User: The target is a META domain-containing protein from Corynebacterium: MSDTSPDSPTDSPTDFTGTWVDPDGKGYLSFDGDGGITGSDACNGITTTYSVDGTTATVEPFPTTMMACGDGWSQWLLGVSTVELGDGALTVLGRDGEELGTLVPGSEPGDKPE

The starting binder is an antibody Fv: VH: QVQLVQSGAEVKKPGSSVKVSCKASGDTFNNYIYSWVRQAPGQGLEWMGGILPIYDVTNYAPKFQDTVTITADKSTNTVYMEMRSLRSEDTAVYYCASLSSSSDRKNALDPWGQGTLVTVSS VL: QSALTQPASVSGSPGQSITISCTGTSSDVDLLDFVSWYQQHPGKAPKLMIFDDSKRPSGVSNRFSGSKSGNTASLTISGLQVEDEADYYCSSLDFNNSETVFGGGTKLTVL

In silico complex, binder last:
């Protein structure tokens, strides 16, 4: 018996915690595991909070500079309202429940876009 | 190219609300970011907030965030600015202006609407 | 209250060059991401003259140029014409409050 580390803080290793990247752009969201989100649509910064209900996380509305950019711009991330965890990916939904895009796991936190 | 046409002048009493419209011409309404900017008589320009209609994303200057609501109606290509609890110092010309969300122009409000005078007096 | 400082007025004679400055008012306001300049004649809506520090929209005379150094942006108008008499506003992004800000405006008089 060598369990000195309770599993309650990570009893859901497929939870929202971590960095989730747009495979078709440079946008990302990083969930800190404690209700915080940082990220970027690759043009505008994102800082907000989330709350979890089952496999759904609700993202609080957040202010943004609303800049327009070119290549690699994941503009749809600005519309995030909820995310659904399934099959190792996040389905990102807008305010009307419409699917905006998909985020997939990135590397550890040091793998964020520059 | 988009053109912005705003609703006509309004005269309001203190404590009431006003809703100004800004109709965009063209079939690319969702590809634009729209801002509201006001200018009190003899004063400078003051950014109030903006909207990206395609995702219904809004942002407000802190000064206006409790009294202003910006909305869009995609079916009519129209953006609205509603200001509540009007005071006499809210007398100003209110402009809408746009920025193409598909261009690489980060801070470039062009074009502007013609402006809507809102007068708040007893 | 403007986070960007412009001189209240500047003047010049036809044919001369003039420069209007725009300076961030605190270290917490990073003036200098994507400065734009607007011209406004009396009774008219503002018109975009310069965007993203130094770029001109199609249809704007090359007599208008923008530049930025440190926390100060400048609009230069060469070959000054009577029609250039107007108010000029700078604008920048304020990343701390996620908003767009305008300078207080500069009245240009052509003498």
């Amino acid at each position: 018996m060598s369990d000195t580390s309770p599993d309650s803080p990570t009893d859901s290793p497929t939870d929202f915690t971590g960095t989730w990247v747009d495979p078709d752009g440079k946008g990302y969201l990083s969930f800190d595991g404690d209700g915080g989100i940082t990220g970027s649509d690759a043009c505008n910064g994102i800082t907000t909070t989330y709350s979890v209900d089952g496999t759904t996380a609700t993202v609080e509305p957040f202010p943004t500079t609303m800049m327009a950019c070119g290549d690699g711009w994941s503009q749809w991330l600005l519309g995030v309202s909820t995310v659904e965890l399934g099959d190792g990916a996040l389905t990102v939904l807008g305010r009307d429940g419409e699917e905006l895009g998909t985020l997939v796991p990135g590397s550890e936190p040091g793998d964020k876009p520059e | 190219q988009v053109q912005l046409v705003q609703s006509g002048a309004e005269v309001k009493k203190p404590g009431s609300s006003v809703k100004v419209s800004c109709k965009a011409s063209g079939d690319t309404f969702n590809n634009y970011i729209y801002s509201w900017v006001r200018q009190a008589p003899g004063q400078g320009l003051e950014w109030m907030g903006g909207i990206l209609p395609i995702y219904d994303v809004t942002n407000y200057a802190p000064k206006f965030q409790d009294t202003v609501t910006i909305t869009a109606d995609k079916s009519t290509n129209t953006v609205y600015m509603e200001m509540r609890s009007l005071r006499s110092e809210d007398t100003a010309v209110y402009y809408c202006a746009s920025l193409s969300s598909s261009s690489d122009r980060k801070n470039a409000l062009d074009p502007w609407g013609q402006g809507t005078l809102v007068t708040v007096s007893s | 209250q403007s986070a960007l400082t412009q001189p209240a007025s500047v003047s010049g004679s036809p044919g001369q060059s003039i420069t209007i400055s725009c300076t961030g008012t605190s270290s917490d306001v990073d003036l200098l991401d994507f400065v734009s300049w607007y011209q406004q004649h009396p009774g008219k809506a503002p018109k975009l003259m310069i965007f993203d520090d130094s770029k001109r929209p199609s249809g704007v005379s090359n007599r208008f140029s923008g530049s930025k150094s440190g926390n100060t942006a400048s609009l230069t108008i060469s070959g000054l014409q009577v029609e250039d008499e107007a108010d000029y506003y700078c604008s920048s992004l304020d990343f701390n409050n996620s908003e767009t800000v305008f300078g207080g405006g500069t009245k240009l008089t052509v003498l």

Where does it sit?

Expert: Mostly on the target's P63 to C69 loop and the helical residues Q75, W76 and L78. Numbering is sequential along each chain. All structures and binding effects here are predictions, not measurements.

User: What happens with heavy-chain T58N and light-chain S98R?

Expert: T58 has no stable target contact, while S98 lies against target P63 and T64. The step is computed to be neutral, so the starting design remains the reference, the best so far. N58 makes no lasting contact either, and R98 meets the same residues as serine.

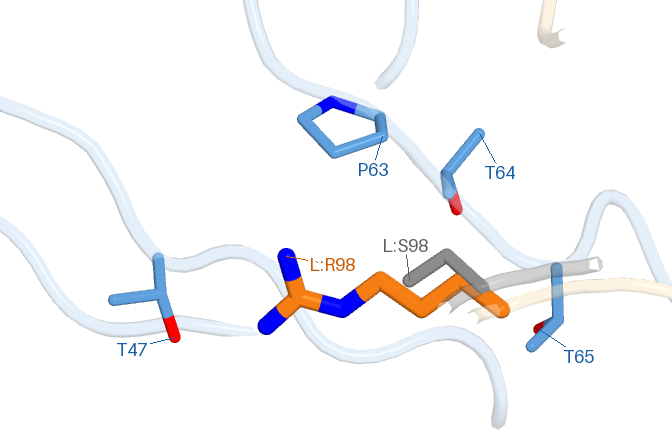
Light-chain S98R near target P63, T64 and T65, with the old side chain gray, the new one orange and target residues blue. Throughout, dashed lines are the polar contacts of just the one model drawn; only those that persist from model to model count as bonds in the text.

User: What about heavy-chain N59R with light-chain F95W?

Expert: N59 touches target P63 and hydrogen-bonds to the T64 backbone; F95 rests on target T65 and M67. This pair is computed to be strongly unfavorable. No reliable pose emerges, though either larger side chain might crowd the loop.

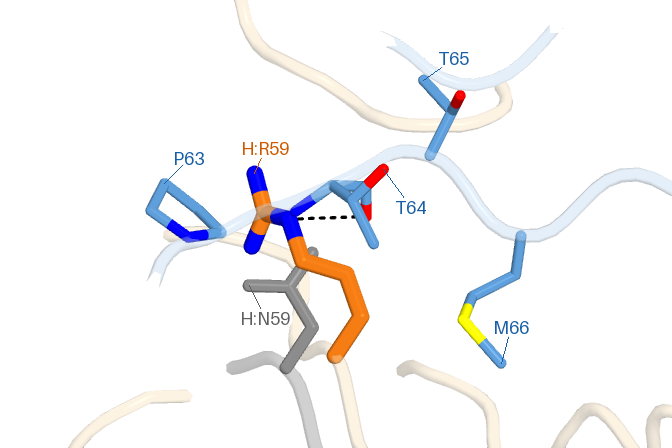
Heavy-chain N59R beside target P63 to M66.

User: And heavy-chain K106L with light-chain S98H?

Expert: K106 contacts target M67 and C69, and S98 target P63 and T64. The computed effect is neutral, leaving the reference unchanged. L106 only grazes target M67 and A68, H98 keeps serine's partners, and heavy-chain N31 gains a backbone hydrogen bond to target Q75. Gains and losses may cancel.

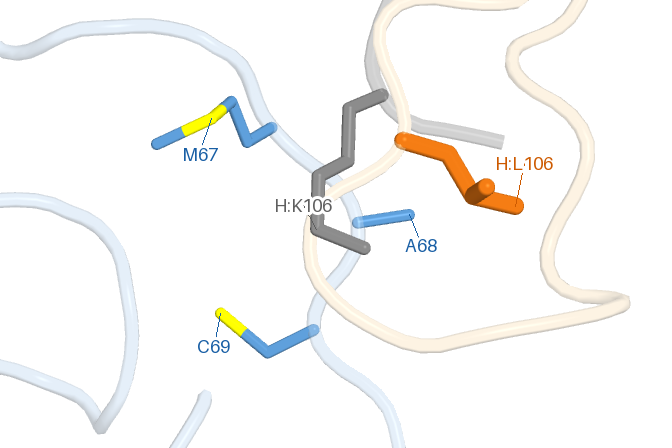
Heavy-chain K106L beside target M67, A68 and C69.

User: How do heavy-chain N59I and K106I fare?

Expert: They replace the hydrogen bond partner of target T64 and the lysine against target M67 and C69. The result is computed to be highly unfavorable, and the binder cannot be placed confidently. Isoleucine's side chain cannot hydrogen-bond as N59 does, a plausible cause, although K106I may contribute.

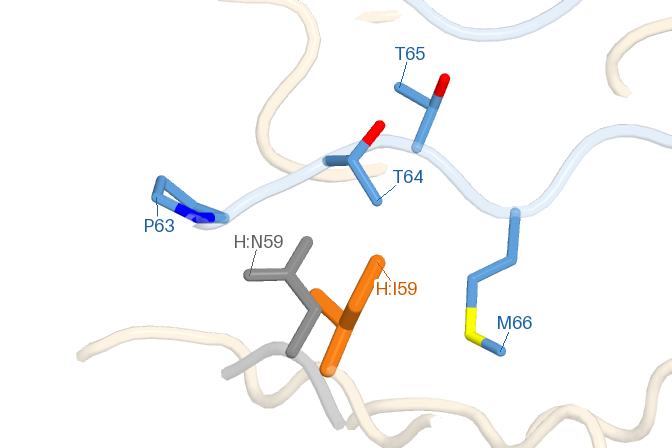
Heavy-chain N59I with target P63 to M66.

User: What does heavy-chain R105L do?

Expert: R105 only brushes target A68. The substitution is computed to be favorable and enters the reference. L105 is just as peripheral, but heavy-chain K106 gains a backbone-to-backbone hydrogen bond with target A68 while losing contact with M67. Light-chain L93 and S98 also reach target T65. The benefit looks indirect, perhaps through how the binder loop settles.

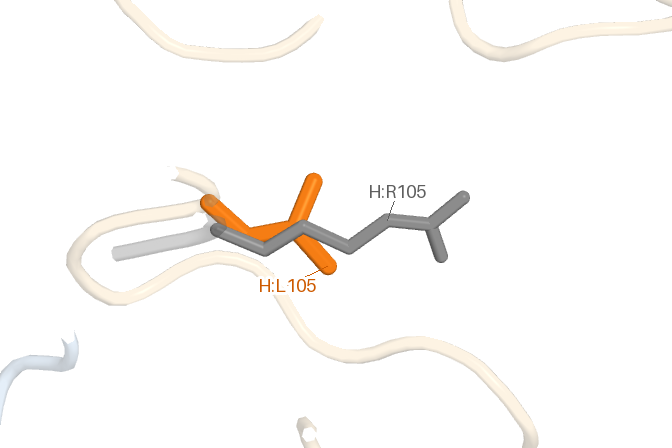
Heavy-chain R105L, with no target residue close enough to draw.

User: And heavy-chain L52I with N59F?

Expert: L52 leans on target Q75. In this reference, N59 touches target P63 and M66 and bonds to the T64 backbone. Together the substitutions are computed to be very unfavorable. There is no trustworthy pose to inspect, but phenylalanine lacks the amide for that bond, and isoleucine's branching could also fit poorly.

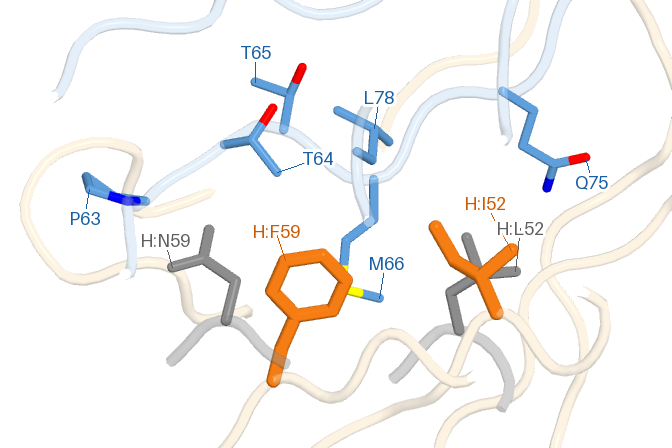
Heavy-chain N59F and L52I near target P63 to M66, Q75 and L78.

User: What about heavy-chain L52N and Y55R?

Expert: Both old residues contact target Q75. Y55 also covers target W76, G79 and L100, with a backbone hydrogen bond to R95. This step is computed to be strongly unfavorable. The pose is uncertain, but two polar replacements probably suit this largely nonpolar patch badly.

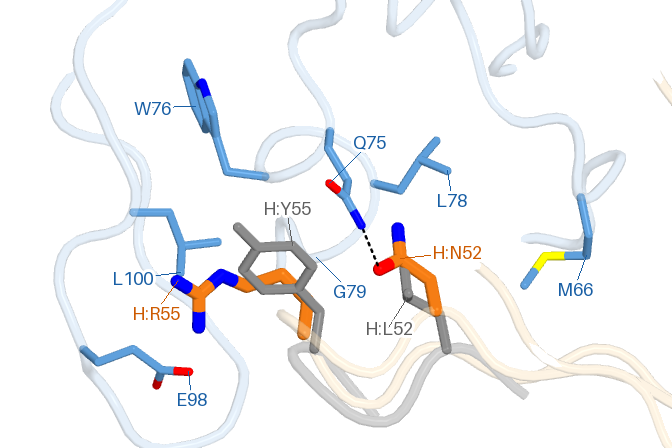
Heavy-chain Y55R and L52N near target Q75, W76, G79 and L100.

User: How about heavy-chain N107M with light-chain L93I?

Expert: N107 skims target M67, and L93 sits against target T65 and M67. The pair is computed to be unfavorable. M107 packs against M67, as heavy-chain I33 and L99 now do, and I93 keeps leucine's partners, while light-chain S98 loses target T65. These contacts do not readily explain the decline.

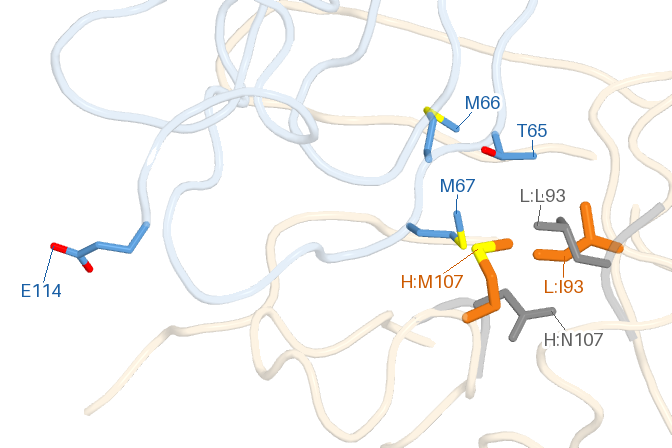
Light-chain L93I and heavy-chain N107M near target T65, M66 and M67.

User: What follows from heavy-chain S101N and D104S?

Expert: S101 rests on target W73, and D104 lightly touches target A68, C69 and G70. The change is computed to be unfavorable. N101 retains W73, but S104 has no steady contact. The bond from heavy-chain K106 to target A68 disappears, as do the contacts of light-chain L93 and S98 with target T65. Undoing these gains from R105L may be the cost.

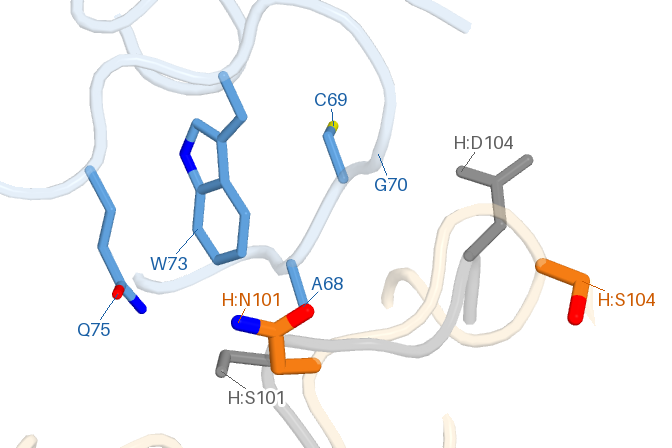
Heavy-chain S101N and D104S near target A68, C69, G70 and W73.

User: And heavy-chain N59F paired with S103I?

Expert: N59 bonds to the target T64 backbone, whereas S103 scarcely reaches target A68 and C69. The combination is computed to be highly unfavorable, with no dependable pose. Losing the asparagine is again a suspect, though its effect is not isolated.

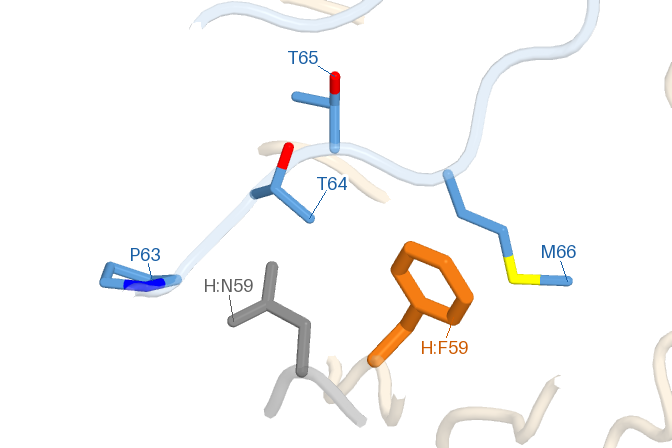
Heavy-chain N59F beside target P63 to M66.

User: What do heavy-chain V57Y and S101T do?

Expert: V57 contacts target L78, and S101 target W73. This step is computed to be favorable, and both substitutions join R105L in the reference. Y57 keeps L78, adds packing against target F62, T64 and M66, and hydrogen-bonds to the F62 and T64 backbones. T101 stays on W73. Elsewhere, contacts with target G79, C69 and T65 are lost by heavy-chain Y55, heavy-chain K106 and light-chain S98, respectively. Tyrosine's ring and hydroxyl plausibly help by bridging helix and loop, but threonine may share the credit.

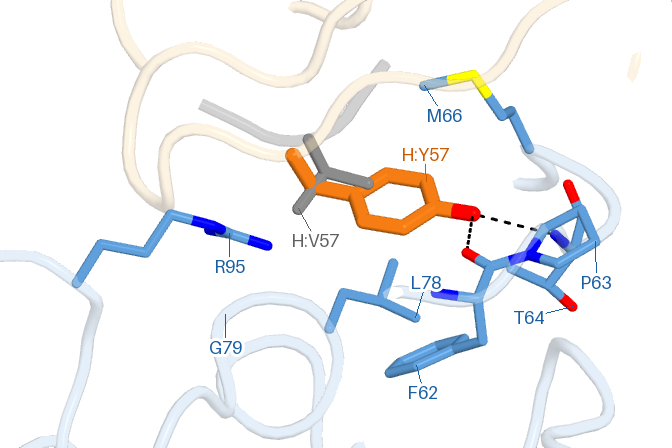
Heavy-chain V57Y among target F62, T64, M66 and L78.

User: What about heavy-chain Y57N with N59M?

Expert: Y57 and N59 both bond to the target loop's backbone and touch its M66. Replacing them is computed to be strongly unfavorable. N57 contacts only target L78, bonding to its backbone, and M59 lies on target T64 and M66 without a hydrogen bond. Heavy-chain Y55 regains target G79 but loses its bond to R95. Packing apparently cannot replace the bonds to the loop.

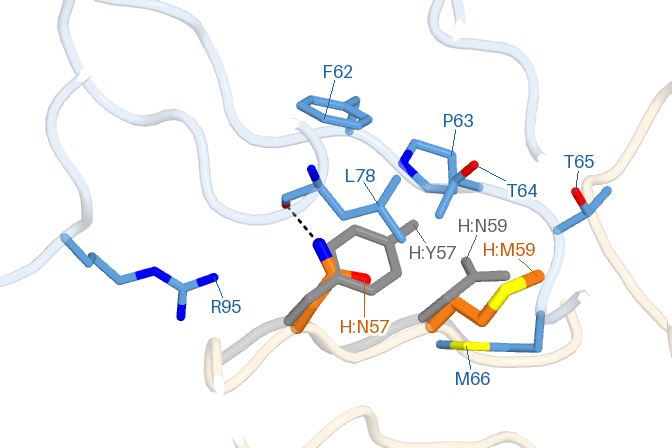
Heavy-chain Y57N and N59M near target F62 to M66 and L78.

User: How do light-chain F34R and S98L fare?

Expert: F34 touches target M67, and S98 target P63 and T64. The pair is computed to be favorable, so the reference takes both. R34 keeps M67 and reaches target E114, L98 keeps serine's partners, and heavy-chain Y57 gains a hydrogen bond to target T64. Arginine may complement the glutamate's charge, and leucine may suit the proline ring, but their contributions cannot be separated.

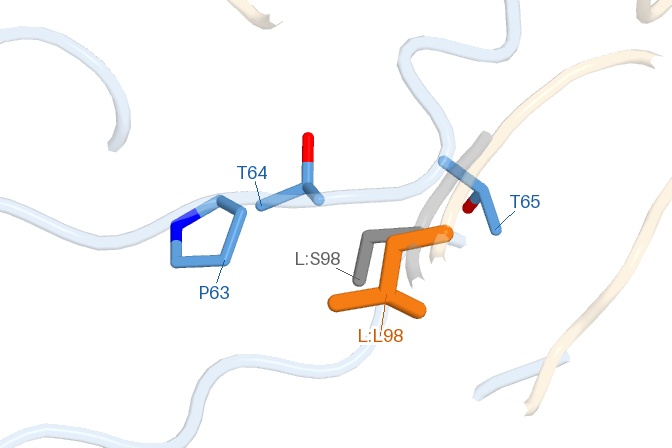
Light-chain S98L beside target P63, T64 and T65.

User: And heavy-chain G50R with K106R?

Expert: G50 just grazes target M66, and K106 shares a backbone hydrogen bond with target A68. The outcome is computed to be very unfavorable, and the reference stands. No pose is convincing. Arginine may not fit in glycine's space, although K106R could also matter.

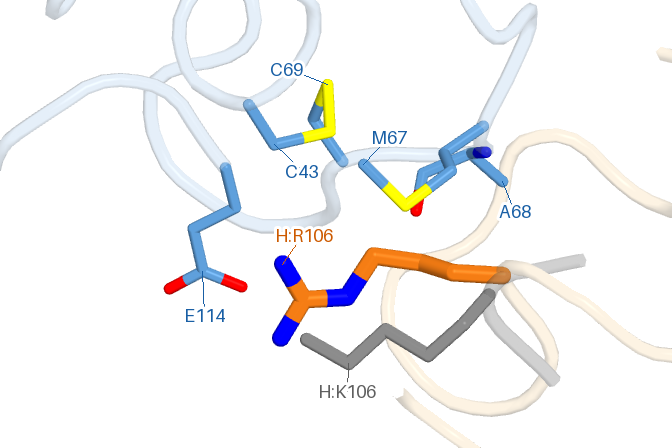
Heavy-chain K106R, laid onto the reference pose, near target M67, A68 and C69.

User: Which design comes out best?

Expert: The one carrying heavy-chain V57Y, S101T and R105L with light-chain F34R and S98L. It is computed to be far more favorable than the start, with a confidently predicted interface.

Its sequence is: VH: QVQLVQSGAEVKKPGSSVKVSCKASGDTFNNYIYSWVRQAPGQGLEWMGGILPIYDYTNYAPKFQDTVTITADKSTNTVYMEMRSLRSEDTAVYYCASLSTSSDLKNALDPWGQGTLVTVSS VL: QSALTQPASVSGSPGQSITISCTGTSSDVDLLDRVSWYQQHPGKAPKLMIFDDSKRPSGVSNRFSGSKSGNTASLTISGLQVEDEADYYCSSLDFNNLETVFGGGTKLTVL

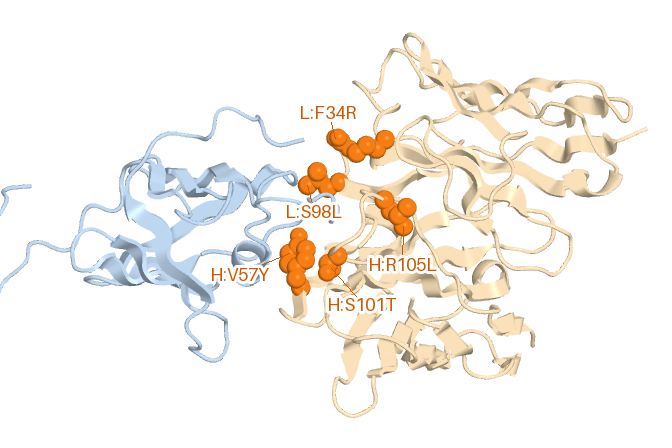
The final complex, with the target pale blue, the binder pale orange and side chains that differ from the start as orange spheres.

User: What does this target want from a binder?

Expert: The predictions favor hydrogen bonds to the target backbone at F62 and T64, surrounded by nonpolar packing. That means tyrosine at heavy-chain 57 and asparagine at 59, with heavy-chain L52 and aromatic Y55 against the helix. They also favor small heavy-chain T101 on target W73, and leucine at heavy-chain 105 beside the backbone bond from K106 to target A68. Light-chain L93, F95 and L98 give the target loop hydrophobic cover, while light-chain R34 spans target M67 and E114.

The predictions argue against replacing heavy-chain N59, putting polar residues at heavy-chain 52 and 55, or adding bulk at heavy-chain 50, though each warning rests on paired substitutions. Extra packing around target M67 does not by itself ensure better predicted binding.